Target, the protein component of ribonuclease P from Enterococcaceae: MKKAYRIKKEKEFQQIIENKQSFANRNFIVYVYESPENTHFRVGLSVGKKVGNAVTRNYVKRLIRTSLYDMKGMIQPNYNIVLIARPQVINLSLEEVKKNIVHVFKLANLMK

Starting binder, a nanobody (VHH): EVQLVESGGGLVQAGGSLRLSCVASGIITDETILAWYRQPPGNERDWVATIIIDMTLYADSVKGRFTVSRDNAKNTLYLQMNSLEPEDTATYYCWDVEEDIWGQGTLVTVSS

Folding the sequences together gives this model.
């Protein structure tokens, strides 16, 4: 995943969350912040400790990043996004992770 | 009517510790977004920390020294403040982000 797509600063996460534009399904919560100047979307990931140990959390982050990479051309460019994995995500395959991200992104009007 | 009530403030020497509490009159869950802000004398409120699910976010100025947590069974948000510095002197507020409800504040004074 390219650095330009990543949101890393916790203050920036907070600013997106305070916008209060949230959408959820069983496996993910997404916060959106419209950023008209973007040439591509930016995304911050959060995988909490209830998902598992550090090895498990890093594995889940990789599944999410792989899914976002595969669909990046289908995602609206003018958004900064915080994507939070709910604990149930541990039970999902890569295909299920991808399907659930597409679903919650459709709810958020993030898909082209 | 939902209310938030902060407590635990007081006078402490630099290098000391305090634990703040914020009790909600309504039910909080893991998905309730709760935040700590502080207002130094004569200044605007500054973000300190946020918790949603088990994701925690911190302002750079407090990271490594402060820990936010909650006990949903007690409807209580906590802020553990260690290695306090005089610049941490402020009135500390808890905030229910989604409901836009603030507590009354608790004063923390850190003496040199």
């Amino acid at each position: 995943m390219k650095k330009a797509y990543r949101i890393k600063k916790e203050k920036e996460f907070q600013q997106i969350i305070e916008n209060k534009q949230s959408f959820a399904n069983r496996n993910f919560i997404v916060y959106v912040y419209e950023s008209p100047e973007n040439t591509h979307f930016r995304v911050g990931l959060s995988v909490g400790k209830k998902v598992g140990n550090a090895v498990t959390r890093n594995y889940v982050k990789r599944l999410i990043r792989t899914s976002l990479y595969d669909m990046k051309g289908m995602i609206q460019p003018n958004y900064n996004i915080v994507l939070i994995a709910r604990p149930q995500v541990i039970n999902l395959s890569l295909e299920e992770v991808k399907k659930n991200i597409v679903h919650v992104f459709k709810l958020a009007n993030l898909m082209k | 009517e939902v209310q938030l009530v902060e407590s635990g403030g007081g006078l402490v020497q630099a290098g000391g510790s305090l634990r703040l509490s914020c009790v909600a009159s309504g039910i909080i869950t893991d998905e309730t977004i709760l935040a700590w802000y502080r207002q130094p004398p004569g200044n605007e409120r500054d973000w300190v920390a946020t918790i949603i699910i088990d994701m925690t976010l911190y302002a750079d100025s407090v990271k490594g020294r402060f820990t936010v947590s909650r006990d949903n069974a007690k409807n209580t948000l906590y802020l553990q403040m260690n290695s306090l510095e005089p610049e941490d002197t402020a009135t500390y507020y808890c905030w229910d982000v989604e409901e836009d409800i603030w507590g009354q504040g608790t004063l923390v004074t850190v003496s040199s």

The site comprises a helical stretch of the target (E10 to E18) with neighbouring K20, a largely hydrophobic strand surface (I29, Y31, S46, V82, I84), and G48 with the basic residues K49, K50 and R86. Numbering is sequential along each chain and follows no antibody scheme. All structures and changes in binding are computed predictions, not measurements. Each candidate mutates the parent, the best binder so far.

## Candidate 1

The mutation is T to R at position 50, in CDR2, where threonine lies against target Q14 and hydrogen-bonds to it. The prediction is that this leaves the binder holding the target far less tightly. No reliable pose emerges, perhaps because arginine is too long for a space that suits a small polar residue.

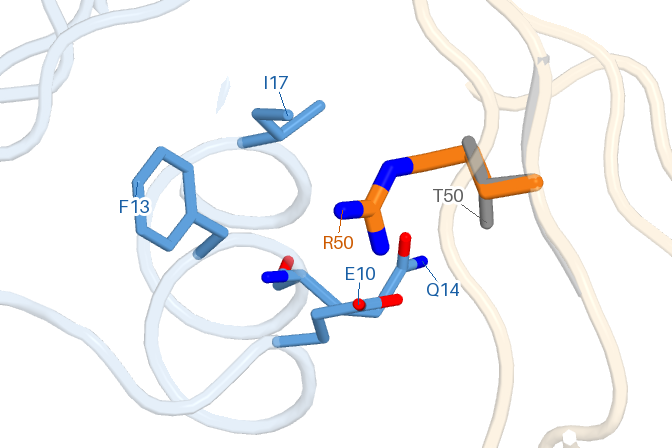
T to R at position 50, overlaid on the parent's pose, with the old side chain gray, the new one orange and target E10, F13, Q14 and I17 blue. The close-ups each come from a single predicted structure, whose polar contacts are dashed; the discussion ignores those that don't recur across predictions.

## Candidate 2

V to I at position 97 alters a CDR3 residue that touches target K20 and hydrogen-bonds to it through the backbone. In this variant the predicted hold is stronger, and it becomes the parent. I97 keeps those contacts and also reaches target E18, so the extra carbon probably fills spare room.

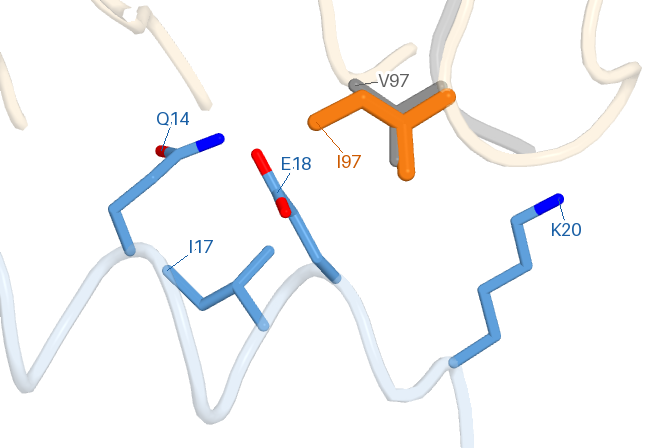
V to I at position 97, beside target Q14, I17, E18 and K20.

## Candidate 3

L to F at position 57, in CDR2, accompanies I to H at position 97. L57 rests on target E10 and F13, and I97 on target E18 and K20. By the model's reckoning, this is a far weaker binder than the parent. Its placement is uncertain, and neither mutation can be singled out.

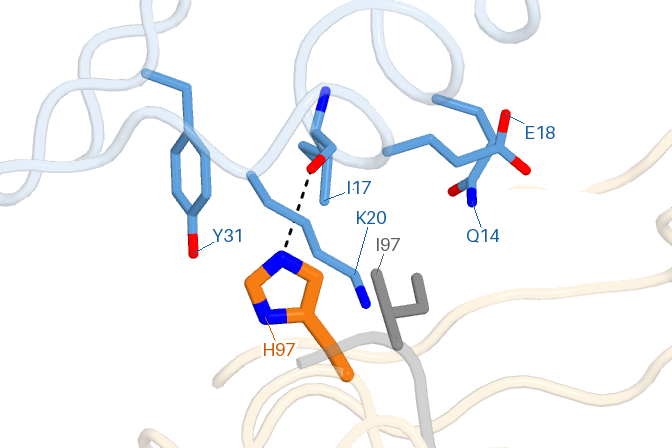
I to H at position 97, near target E18, K20 and Y31.

## Candidate 4

Y to W at position 58 changes a CDR2 residue whose backbone hydrogen-bonds to target E10. The mutation is expected to loosen binding. W58 retains the bond, so the contacts do not explain the loss.

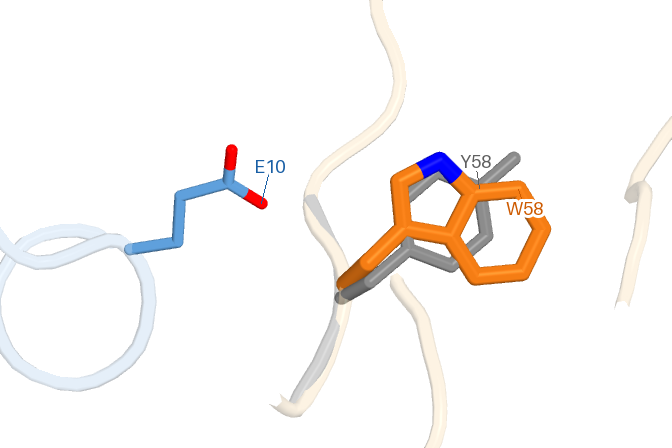
Y to W at position 58, beside target E10.

## Candidate 5

D to E at position 54 is paired with E to T at position 98. In CDR2, D54 lies against target G48 and K49 and hydrogen-bonds to the backbone of target K49 and K50. In CDR3, E98 only grazes target K20, S22 and Y31. The variant's computed hold is stronger, and both mutations are carried forward.

E54 keeps the hydrogen bonds and lies along target G48 to K50, while T98 stays peripheral. Binder M55 gains contact with target I17 and V82, and binder I52 leaves target I84. The longer acid may let CDR2 settle better, although its effect is not isolated.

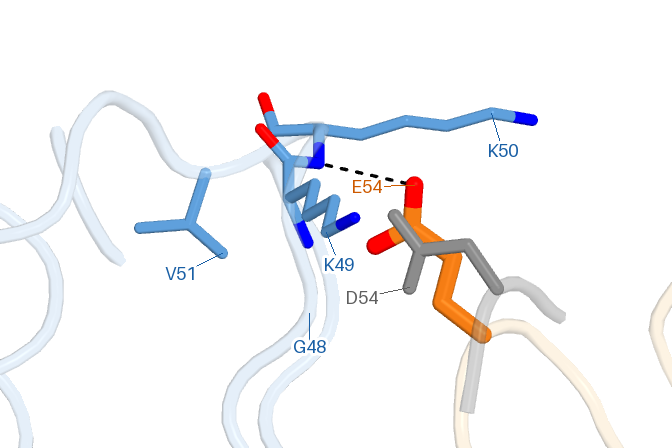
D to E at position 54, beside target G48, K49, K50 and V51.

## Candidate 6

W to Y at position 95 comes with I to K at position 97, replacing CDR3 residues that touch target E18 and K20, respectively. The model rates this a far weaker binder than the parent. Y95 makes no persistent contact, K97 lies against target E18 and K20, and binder I33 trades target Y31 for K20. Placing lysine beside lysine may be costly, but the mutations are not separated here.

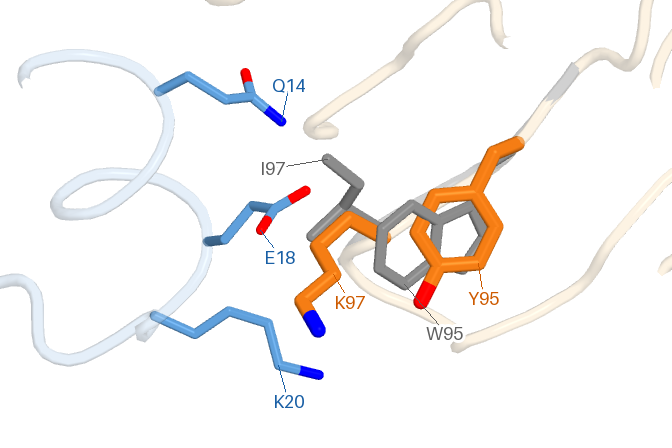
W to Y at position 95 and I to K at position 97, near target Q14, E18 and K20.

## Candidate 7

The mutations are L to H at position 57 and Y to V at position 58. L57 covers target E10, F13 and Q14, and the Y58 backbone bonds to target E10. Together they are predicted to leave binding far looser. No dependable pose results; polar histidine may suit target F13 poorly, though either change could be responsible.

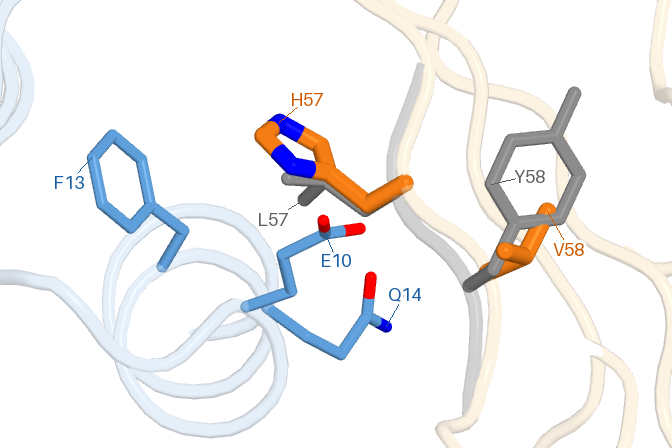
L to H at position 57 and Y to V at position 58, overlaid on the parent's pose near target E10, F13 and Q14.

## Candidate 8

E to I at position 54 replaces the acid that hydrogen-bonds to the backbone of target K49 and K50. In this variant the modelled hold is far weaker. The binder cannot be placed with confidence, plausibly because a hydrocarbon side chain cannot accept hydrogen bonds from backbone amides.

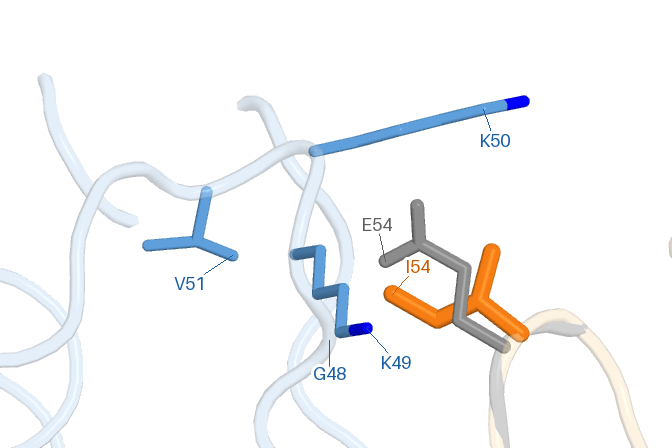
E to I at position 54, overlaid on the parent's pose near target G48 to V51.

## Candidate 9

W to K at position 95 replaces the ring that rests on target E18. By the model's reckoning, the variant is a stronger binder, and it becomes the parent. K95 has no lasting target contact, and binder W47 loses touch with target E10, so the contacts offer no explanation. Longer-range attraction to target E18 is one possibility.

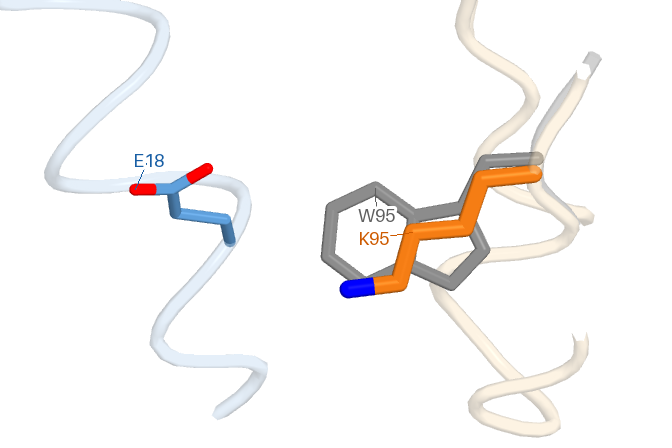
W to K at position 95, near target E18.

## Candidate 10

E to D at position 31, in CDR1, joins I to R at position 97. E31 touches target I29 and forms a salt bridge with target R86, while I97 meets target E18 and K20. The pair is expected to leave binding much less tight.

D31 scarcely reaches its partners. R97 forms a salt bridge with target E18 but lacks the backbone bond and sits near the like charge of target K20. Binder D100 gains a salt bridge to that lysine, and binder W47 loses a hydrogen bond to target Q14. The shortened acid and the repulsion may both contribute.

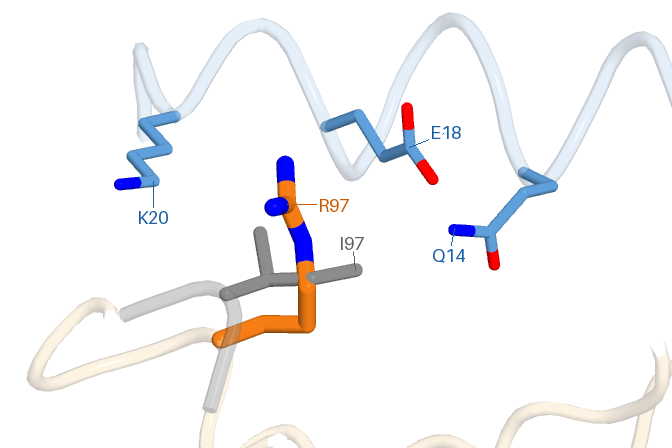
I to R at position 97, beside target Q14, E18 and K20.

## Candidate 11

I to W at position 33, in CDR1, is combined with T to E at position 98. I33 sits against target I17 and Y31, whereas T98 only brushes target K20. The variant's predicted hold is far weaker. No trustworthy pose is found. Earlier parents accommodate E98, so tryptophan's bulk is the likelier, though unproven, cause.

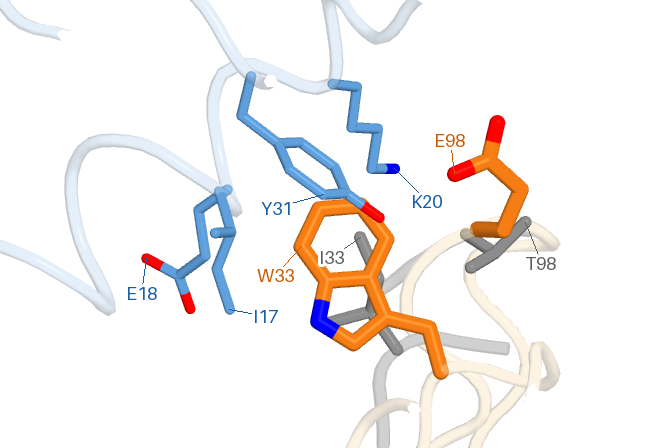
I to W at position 33 and T to E at position 98, near target I17, E18, K20 and Y31.

## Candidate 12

L to V at position 57 shortens the side chain covering target E10, F13 and Q14. The model makes this a far weaker binder than the parent. V57 still touches target E10 and F13 but not Q14, suggesting that leucine's reach and shape matter against the helix.

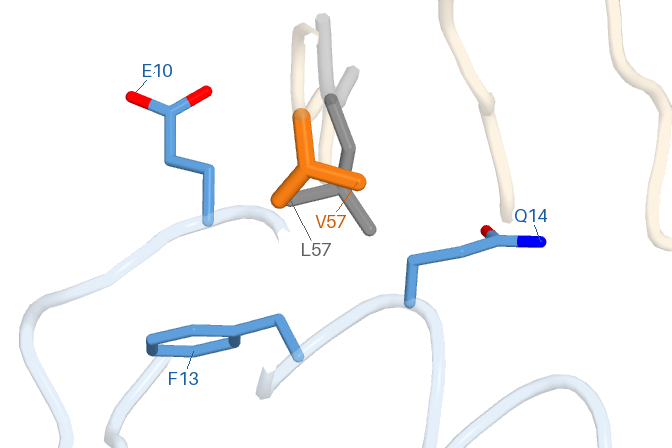
L to V at position 57, beside target E10, F13 and Q14.

## Candidate 13

I to P at position 33 accompanies I to F at position 97. I33 contacts target I17 and Y31, and I97 contacts target E18 and K20. As computed, the mutations leave binding less tight.

P33 hardly meets its partners, and F97 keeps its packing without the backbone bond. Binder D100 gains a salt bridge with target K20, while binder T50 loses packing against target Q14. Either mutation could account for the decline.

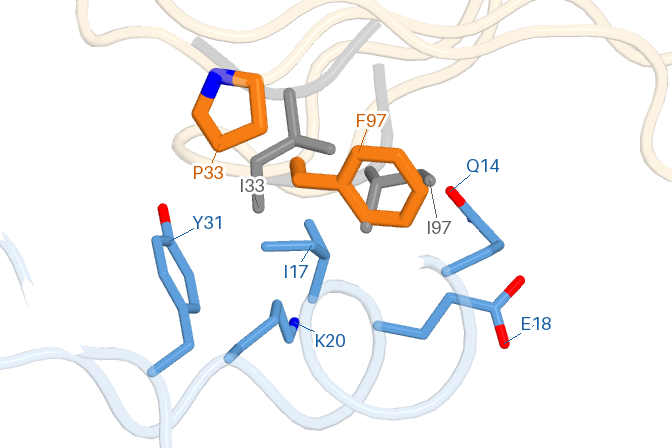
I to P at position 33 and I to F at position 97, near target I17, E18, K20 and Y31.

## Candidate 14

L to F at position 57, now alone, puts a ring where leucine meets target E10, F13 and Q14. In this variant the modelled hold is far weaker. F57 exchanges target Q14 for I17. Some contacts form elsewhere, but binder E31, I53 and M55 part from target I29, I84 and F13, respectively, suggesting that the ring disturbs the wider fit.

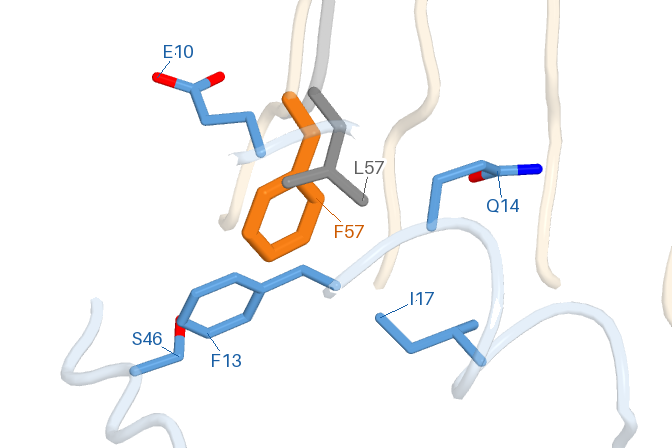
L to F at position 57, among target E10, F13, Q14, I17 and S46.

## Candidate 15

I to L at position 33 moves the branch point of the side chain touching target I17 and Y31. By the model's estimate, this is a weaker binder than the parent. L33 retains only target I17, so shape appears to matter even at equal size.

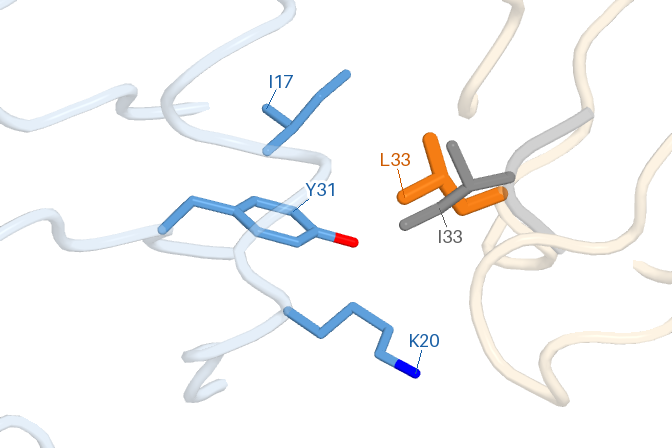
I to L at position 33, beside target I17, K20 and Y31.

## Candidate 16

E to L at position 54 replaces the acid lying along target G48 to K50. The mutation is predicted to leave binding far looser. The pose shifts, L54 finds no stable partner, and binder D30, E31 and I53 lose contacts with target K50, I29 and I84, respectively. As with isoleucine, the likely cause is loss of the carboxylate that anchors the loop.

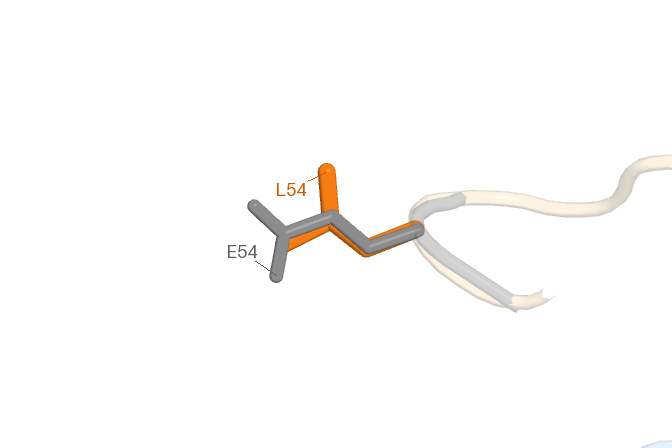
E to L at position 54, with the parent overlaid on the new pose and no target residue close enough to draw.

## Candidate 17

I to Y at position 33 places an aromatic side chain where isoleucine spans target I17 and Y31. The variant's computed hold is far weaker. Y33 touches and hydrogen-bonds to target Y31 but leaves target I17, and binder E31 and I53 separate from target I29 and I84. The new bond apparently cannot offset the poorer packing.

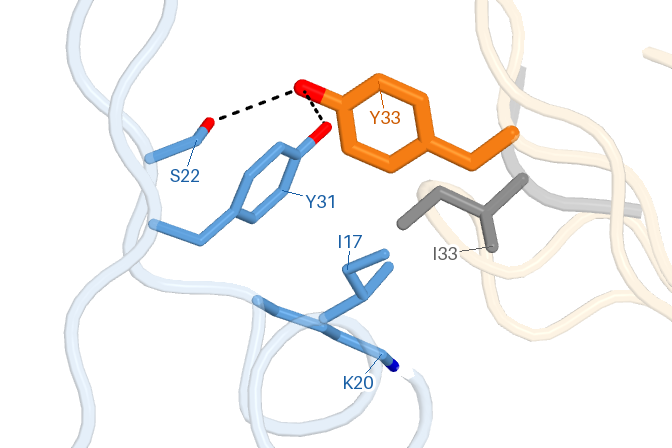
I to Y at position 33, beside target I17, K20, S22 and Y31.

## Final design and site preferences

The best design is candidate 9, predicted to bind far more strongly than the starting nanobody. It carries D to E at position 54, W to K at position 95, V to I at position 97 and E to T at position 98.

Final sequence: EVQLVESGGGLVQAGGSLRLSCVASGIITDETILAWYRQPPGNERDWVATIIIEMTLYADSVKGRFTVSRDNAKNTLYLQMNSLEPEDTATYYCKDITEDIWGQGTLVTVSS

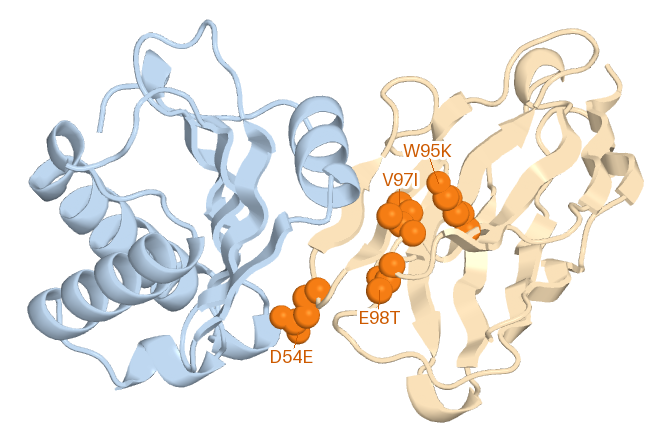
The final complex, with the target pale blue, the binder pale orange and side chains that differ from the start as orange spheres.

The final interface is confidently modelled, and the predictions favor a closely fitted hydrophobic centre. On the binder, isoleucine at position 33 spans target I17 and Y31, leucine at 57 covers target E10, F13 and Q14, and isoleucine at 97 meets target E18 and K20. Binder I52, I53 and M55, never varied, cover the strand surface.

Around this centre, the predictions favor polar partners: an acid at binder position 54 for the backbone of target K49 and K50, small T50 for target Q14, and lysine over tryptophan at 95. Binder D30, E31 and K63 pair with the opposite charges of target K50, R86 and E10.

They disfavor hydrophobic replacements at 54, arginine at 50, tryptophan at 58 and every tested change of size or branching at 33 and 57. Basic or aromatic residues at 97 also fare poorly, though they appear only alongside other mutations. At this site, a new hydrogen bond or salt bridge seems a poor trade for existing packing.